Engineer: An arginine on a helix of Type-5 uracil-DNA glycosylase sits among acidic and aromatic side chains of our 92-residue minibinder.

The target is: MTDKSSSLEVDNIRQETTTALGELTGEIITCRNCARLVEHRERIGEVKRKSYADWDYWAKPVPSYGDPLAPLMALGLAPAAHGGNRTGRVFTGDSSATFLVKAMHEAGLANQPLSEHRDDGLQYHGVYVCAAVRCVPPQDRPTPEEQRTCLPYLVREMQLLPNLRVVLALGQIAFQAALRALTEIAGRRLRAKFGHGEVFRFEPGLPMLAACYHPSPRNTNTGRLSMEQLVETLRMAKRLSEEELAVRTGRA

The starting binder is: MRKFTEEQKEHLIDMIEWLLSYKEDFADVESSKESKELAENLLDDYFASEDSPEKFELGDLLIDALTLDAMEELLENPTRENIEAFIERMEE

The two are predicted to dock like this:
């Protein structure tokens, strides 16, 4: 028999979390802290790619998206110039996004395999999706300074997600961003070195950090990261996050 | 036998300058294996939206050349001249 008090508490936490993340999104989408990135994102939005000339580009910092009660965060590098910078949703509208969301769907983390625009019906289940740098950088290459400047948003997201147990970082830069965010939350230096498929556990109360190769064209076209490997990694991260959540709540 | 074109040299310079911007990340590297692994991981991010097999091949050549000693020398003196000298050695 389901406890009605527990169901109401979950609904309240979901609503409170959704509200808090919405307020943070309002701060993120108005951010102008990195002058180089502001200039670049807005210029791309004005010039556009010919095939997207009819689009009204987002051309703002790209907010995170996903399940507010997710035990898993998937963390990418930065929005693409004609992907998230065009569409206004993380991992939406470019080839790396297509590869990732197809894998998310196969792993049971998304309701559909396509991620084309904000109104396409995409919903994540059990995952919250972020980028370490929220503004598209020239050549997809954010500076270390820009990464440091954007880091507080990631820290706040990690603290706002009440069920977060695992962070899956996609590539070296996302991995370092996650490690730095977790270091700030822990109040002590955490040490880990990126390796595809590696999982790092820290003290109780902190999410674990898992690593995966970035689903870039270089990795996916050469077979360094296959769809099967990405799905396997997502399933591992999903299972680990669910197991950790069950242990934490005392439902073993 | 292969000489890099001027365009290829500019791509290599850009990749090396990218890696050198992560000096702090290389501070804990203790072996040529670790140096090459970190360089490869950073170049994966460098190529995040790249779809050029030629640039990927240049990246692979660069990774193979980045022994611990080579990386330390570049980090100690990250001048354009020293980067170009390193690239010339890669042609051998």
């Amino acid at each position: 028999m389901t406890d009605k008090s527990s169901s109401l508490e979950v609904d309240n936490i979901r609503q409170e979390t959704t509200t808090a993340l919405g307020e943070l999104t309002g701060e993120i989408i108005t951010c102008r802290n990195c002058a180089r990135l502001v200039e670049h994102r807005e210029r791309i939005g004005e010039v556009k790619r010919k095939s997207y000339a009819d689009w009204d580009y987002w051309a703002k910092p790209v907010p995170s998206y996903g399940d507010p009660l997710a035990p898993l965060m998937a963390l990418g590098l930065a929005p693409a110039a004609h992907g998230g910078n065009r569409t206004g949703r993380v991992f939406t509208g470019d080839s790396s996004a297509t590869f990732l969301v197809k894998a998310m769907h196969e792993a049971g983390l998304a309701n559909q395999p396509l991620s084309e625009h904000r109104d396409d019906g995409l919903q994540y289940h059990g995952v919250y999706v972020c980028a370490a740098v929220r503004c598209v950088p020239p050549q997809d290459r954010p500076t270390p300074e820009e990464q440091r400047t954007c880091l507080p948003y990631l820290v706040r997201e990690m603290q706002l997600l009440p069920n977060l147990r695992v962070v899956l970082a996609l590539g070296q830069i996302a991995f370092q961003a996650a490690l730095r965010a977790l270091t700030e939350i822990a109040g002590r230096r955490l040490r880990a070195k990126f390796g595809h498929g590696e999982v790092f556990r820290f003290e109780p109360g902190l999410p674990m950090l898992a690593a995966c190769y970035h689903p870039s064209p270089r990795n996916t076209n050469t077979g360094r990261l296959s769809m099967e490997q990405l799905v396997e990694t997502l399933r591992m991260a999903k299972r680990l996050s669910e197991e950790e959540l069950a242990v934490r709540t005392g439902r073993a | 036998m292969r000489k890099f074109t001027e365009e290829q040299k500019e791509h290599l310079i850009d990749m090396i300058e990218w890696l050198l911007s992560y000096k702090e990340d290389f501070a804990d590297v203790e072996s040529s294996k670790e140096s090459k692994e970190l360089a490869e991981n950073l170049l994966d991010d460098y190529f995040a939206s790249e779809d050029s097999p030629e640039k990927f091949e240049l990246g692979d050549l660069l990774i193979d050349a980045l022994t611990l000693d080579a990386m330390e020398e570049l980090l100690e003196n990250p001048t354009r001249e020293n980067i170009e000298a390193f690239i010339e050695r890669m042609e051998e």

Analyst: That is the target's Arg218. Every structure and effect here is a model's prediction, with no binding measured.

Engineer: The first round swaps L42M in binder helix 2 and F47L in the following loop. What happens?

Analyst: The modelled interface deteriorates. Leu42 lay against target Gln172 and Phe47 against Arg218, but the variant cannot be placed reliably. Neither swap can be blamed individually.

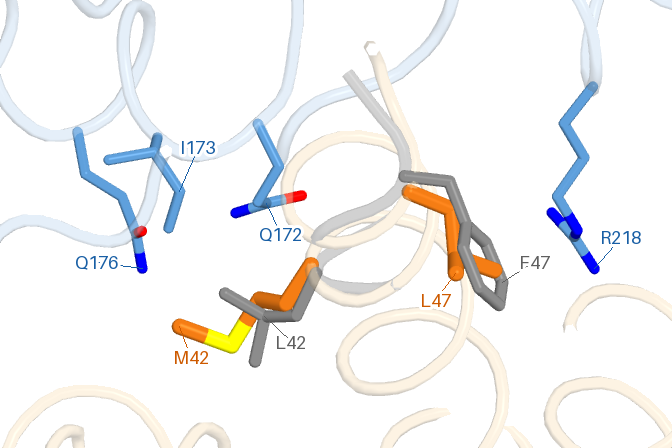
L42M and F47L near target Gln172 and Arg218, with old side chains gray, new ones orange and target residues blue. Throughout, dashed lines are the polar contacts of just the one model drawn; the text goes by what most predictions agree on, which may be fewer bonds.

Engineer: What about F56R, in helix 3?

Analyst: It is predicted to destabilize the complex greatly. Phe56 rested on target Arg218, and the docking becomes uncertain. Plausibly, a ring suits that cation better than another positive charge does.

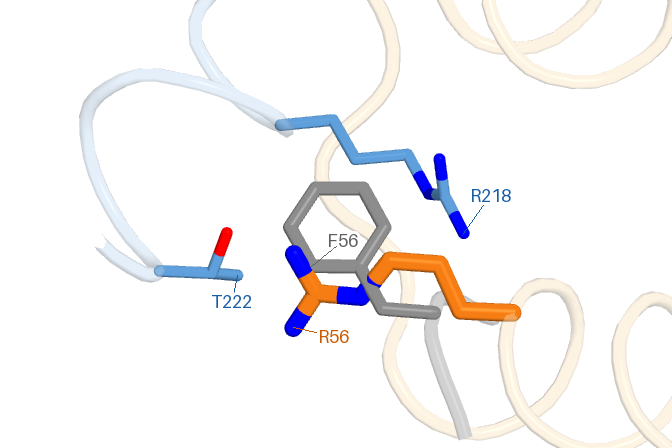
F56R beside target Arg218 and Thr222.

Engineer: And E34K, in helix 2?

Analyst: It underperforms in silico. Glu34 formed a salt bridge with target Lys193, so reversing the charge probably brings repulsion, though no dependable pose emerges.

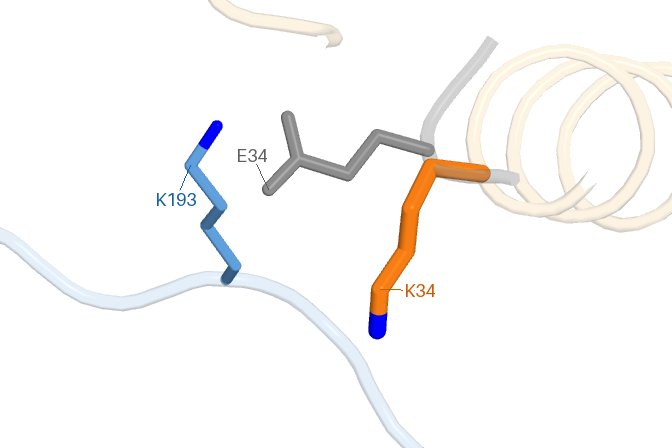
E34K beside target Lys193.

Engineer: How do D44W in helix 2 and the loop swap Y46V fare together?

Analyst: The modelled interface improves, making this the incumbent. Asp44's salt bridges to target Arg218 and Arg224 give way to Trp44 packing against both, plus Asn219 and Thr222, with a backbone hydrogen bond to Ser216. Val46 loses the tyrosine's hydrogen bonds to target Arg141 but touches it and Asp140. The broad indole may repay the lost charge pairs, though the swaps share the credit.

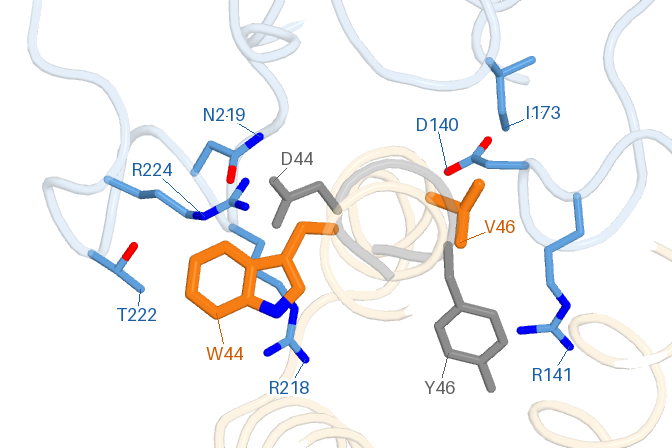
D44W and Y46V among target Asp140, Arg141, Arg218 and Arg224.

Engineer: What does D45K do in helix 2?

Analyst: It is computed to be highly unfavorable, with no trustworthy pose. Asp45 hydrogen-bonded to the backbone of target Gln172 and Ile173, at the start of a helix. Exposed amides there typically welcome a carboxylate, which lysine cannot mimic.

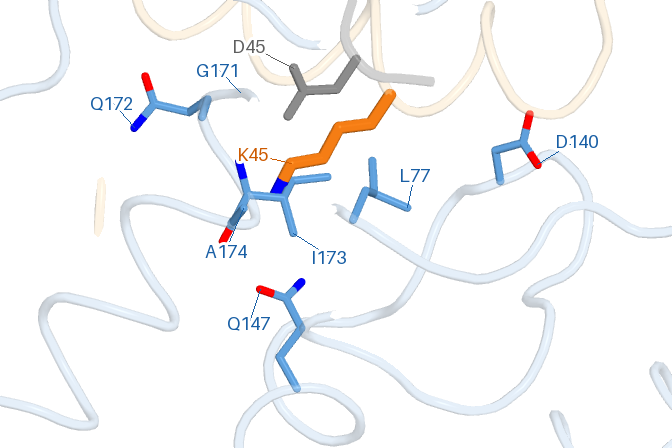
D45K laid onto the earlier pose, near target Gly171, Gln172 and Ile173.

Engineer: And D45N with Y22Q, in helix 1?

Analyst: The pair underperforms badly in silico. The binder shifts, and Asn45 touches target Gly171 and His214 without the backbone bonds. Gln22 loses Tyr22's packing on target Pro144 and hydrogen bond to Gln147. Charge may matter at position 45, but either swap could be responsible.

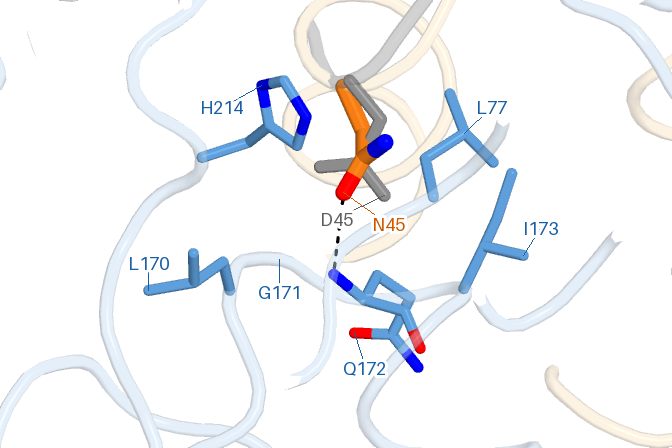
D45N near target Gly171, Gln172 and His214.

Engineer: What of N41M in helix 2 with K55D in helix 3?

Analyst: The modelled interface deteriorates sharply, leaving the pose uncertain. Asn41 hydrogen-bonded to target Gln172 and Arg224, whereas Lys55 only grazed Gln139. That makes the lost amide the likelier cause, without proving it.

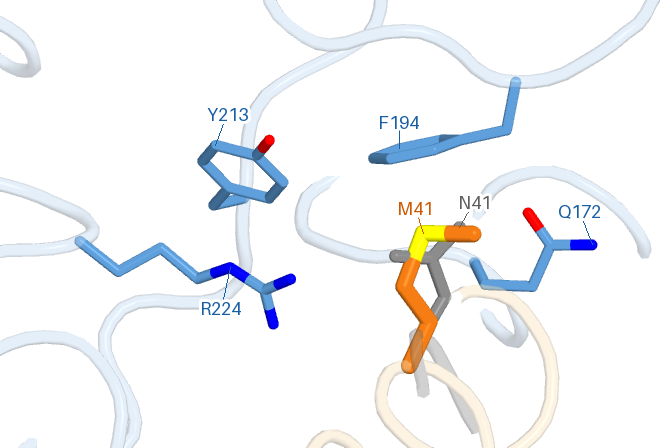
N41M among target Gln172, Phe194 and Arg224.

Engineer: How about L12I, in helix 1?

Analyst: It is predicted to stabilize the complex and becomes the incumbent. Neither side chain keeps contact with the target, and binder Trp18 loses a hydrogen bond to the backbone of target Pro142, so contacts don't explain the gain.

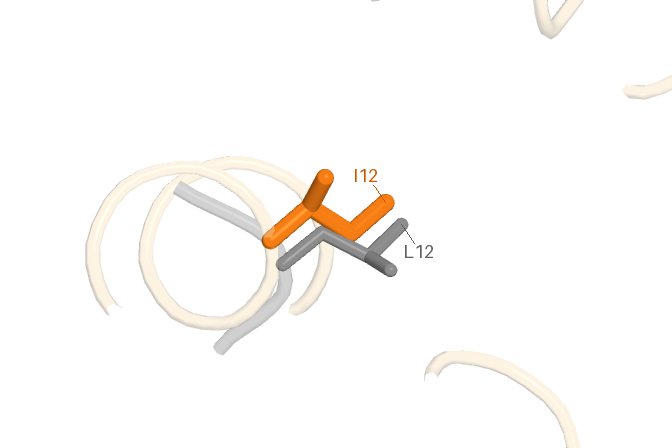
L12I, with no target residue close enough to draw.

Engineer: What comes of D45V?

Analyst: A large predicted destabilization. Val45 touches target Leu77, Ile173 and His214 but cannot accept the backbone hydrogen bonds. Nonpolar packing appears a poor substitute.

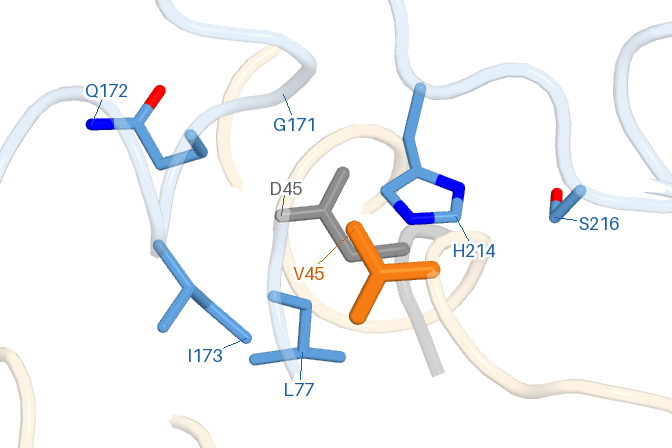
D45V near target Leu77, Ile173 and His214.

Engineer: And L38M with N41F, both in helix 2?

Analyst: Together they are computed to be strongly unfavorable. Met38 keeps the leucine's contact with target Gln172. Phe41 reaches target Tyr213 but forfeits the hydrogen bonds to Gln172 and Arg224, which may matter more.

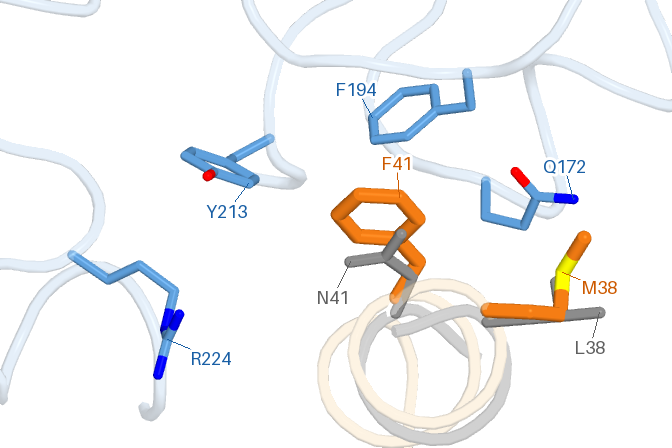
L38M and N41F near target Gln172, Phe194, Tyr213 and Arg224.

Engineer: Suppose Y22I accompanies F56R?

Analyst: That underperforms the incumbent in silico. Ile22 touches target Pro144, giving up the tyrosine's bond to Gln147 and packing on Gln176. Arg56 trades ring packing for a backbone hydrogen bond with target Arg218. The setback is smaller than with F56R alone, but the background design differs too.

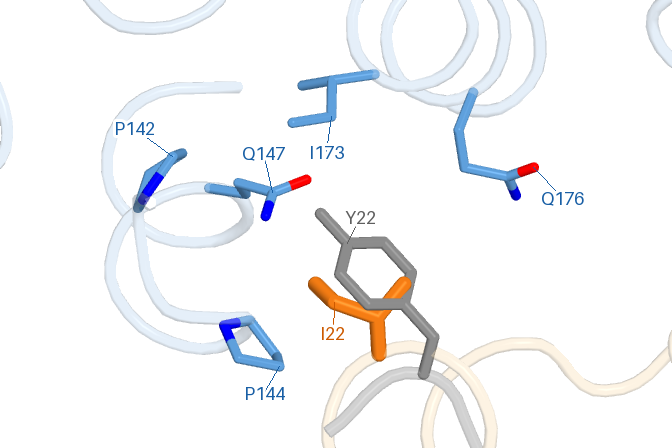
Y22I near target Pro144, Gln147 and Gln176.

Engineer: What about I13V and S21N, in helix 1?

Analyst: The modelled interface improves, and both enter the incumbent. Position 13 has no lasting target contact, and Asn21 sits against target Pro144 as serine did. The contacts offer no clear reason.

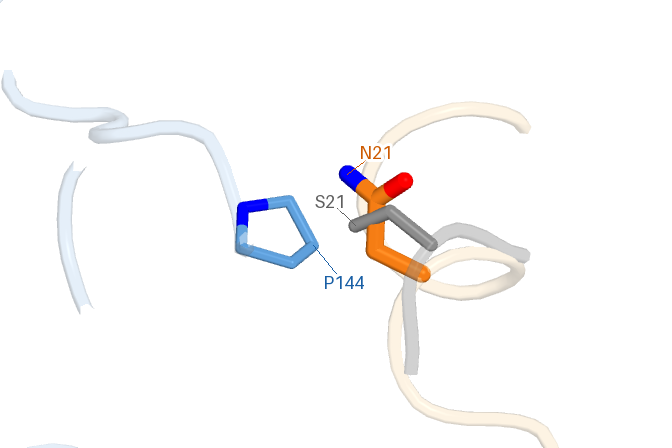
S21N beside target Pro144.

Engineer: And D45V paired with K55R?

Analyst: It is predicted to destabilize the complex severely. No reliable placement emerges. Lys55 had no stable target contact, so removing Asp45's hydrogen bonds probably suffices as an explanation.

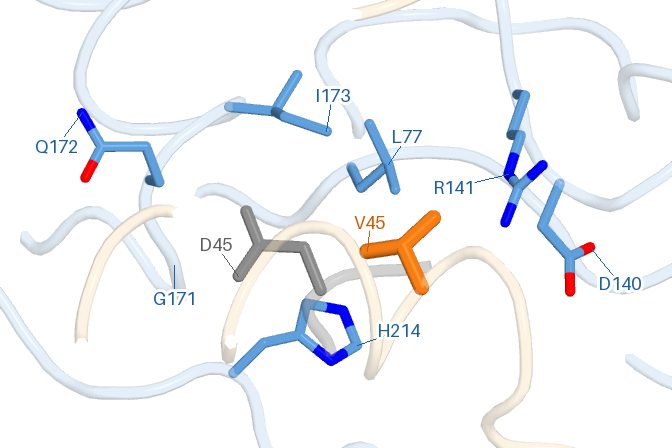
D45V laid onto the earlier pose, near target Gly171, Gln172 and Ile173.

Engineer: How does D45V alone do on this incumbent?

Analyst: It underperforms by a wide margin in silico. Val45 meets target Arg141 and Ile173 without the backbone bonds. Binder Asn41 and Trp44 also lose their bonds to target Gln172 and Ser216, suggesting Asp45 positions its neighbors.

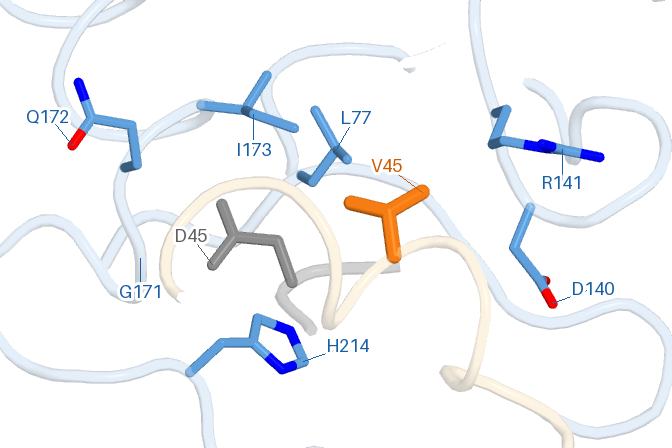
D45V near target Arg141, Gln172 and Ile173.

Engineer: What about N21L with N41L?

Analyst: The modelled interface deteriorates markedly. Leu21 adds contact with target Thr143, while Leu41 gains Tyr213 but loses the asparagine's hydrogen bonds. Every nonpolar replacement at 41 so far has fared poorly, though always alongside another swap.

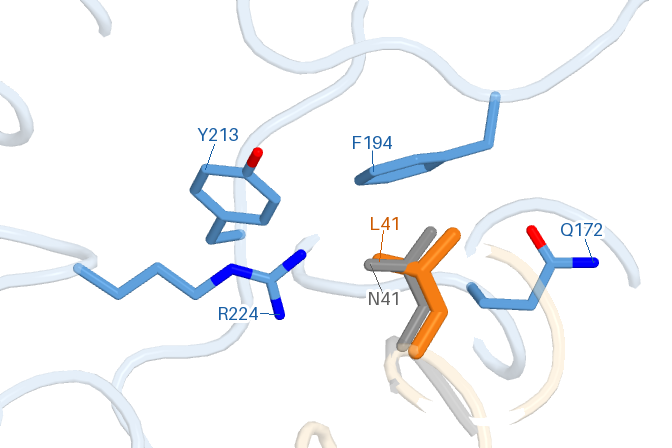
N41L among target Gln172, Phe194, Tyr213 and Arg224.

Engineer: And L42E?

Analyst: It is computed to be very unfavorable. Leu42 packed against target Gln172 and Ile173, whereas Glu42 hydrogen-bonds to Gln172 and loses Ile173. A charge beside that nonpolar side chain likely costs more than the bond returns.

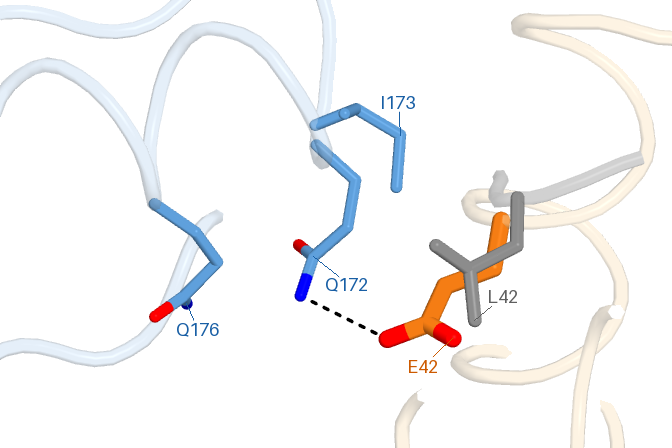
L42E near target Gln172, Ile173 and Gln176.

Engineer: What happens with L42I and D45V?

Analyst: The pair is predicted to destabilize the complex heavily. Ile42 keeps target Ile173 but loses Gln172, and Val45 lies against Leu77 and Asp140 without the backbone bonds. Since D45V is damaging alone, isoleucine's own effect is unclear.

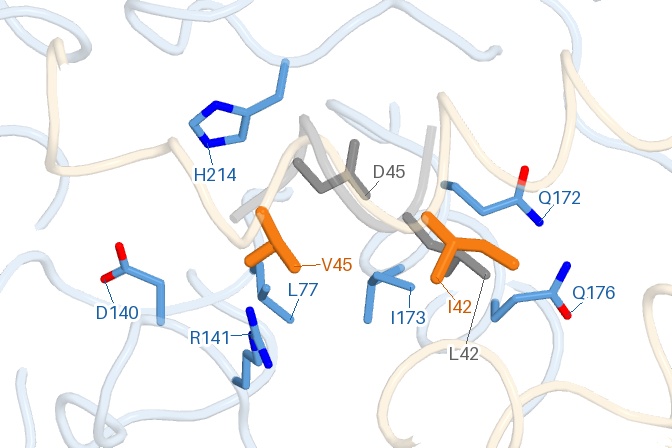
L42I and D45V near target Leu77, Asp140, Gln172 and Ile173.

Engineer: Which design comes out best overall?

Analyst: The one carrying L12I, I13V, S21N, D44W and Y46V. It far outperforms the start in silico, with a confidently predicted interface.

Its sequence is: MRKFTEEQKEHIVDMIEWLLNYKEDFADVESSKESKELAENLLWDVFASEDSPEKFELGDLLIDALTLDAMEELLENPTRENIEAFIERMEE

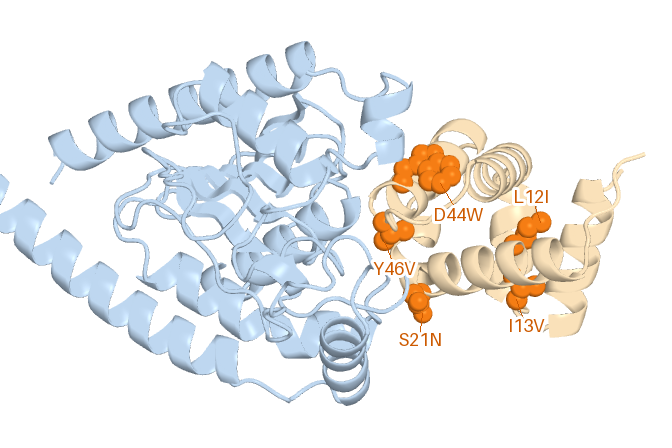
The final complex, with the target pale blue, the binder pale orange and changed side chains as orange spheres.

Engineer: So what does this target want from a binder?

Analyst: Above all, the predictions favor aspartate at binder position 45, bonding to the backbone of target Gln172 and Ile173. Beside it they favor nonpolar Leu42 and, less certainly, an amide at 41 for target Gln172 and Arg224. Around target Arg218 they favor the rings of Phe56 and Trp44, the latter tested only with Val46. Binder Tyr22 reaching target Gln147 also seems worth keeping, while Trp18's packing and the salt bridges from Glu40 and Asp60 persist untested.

They disfavor positive charge at binder positions 34, 45 and 56, glutamate at 42, and trading the hydrogen bonds at 41 or 45 for nonpolar bulk.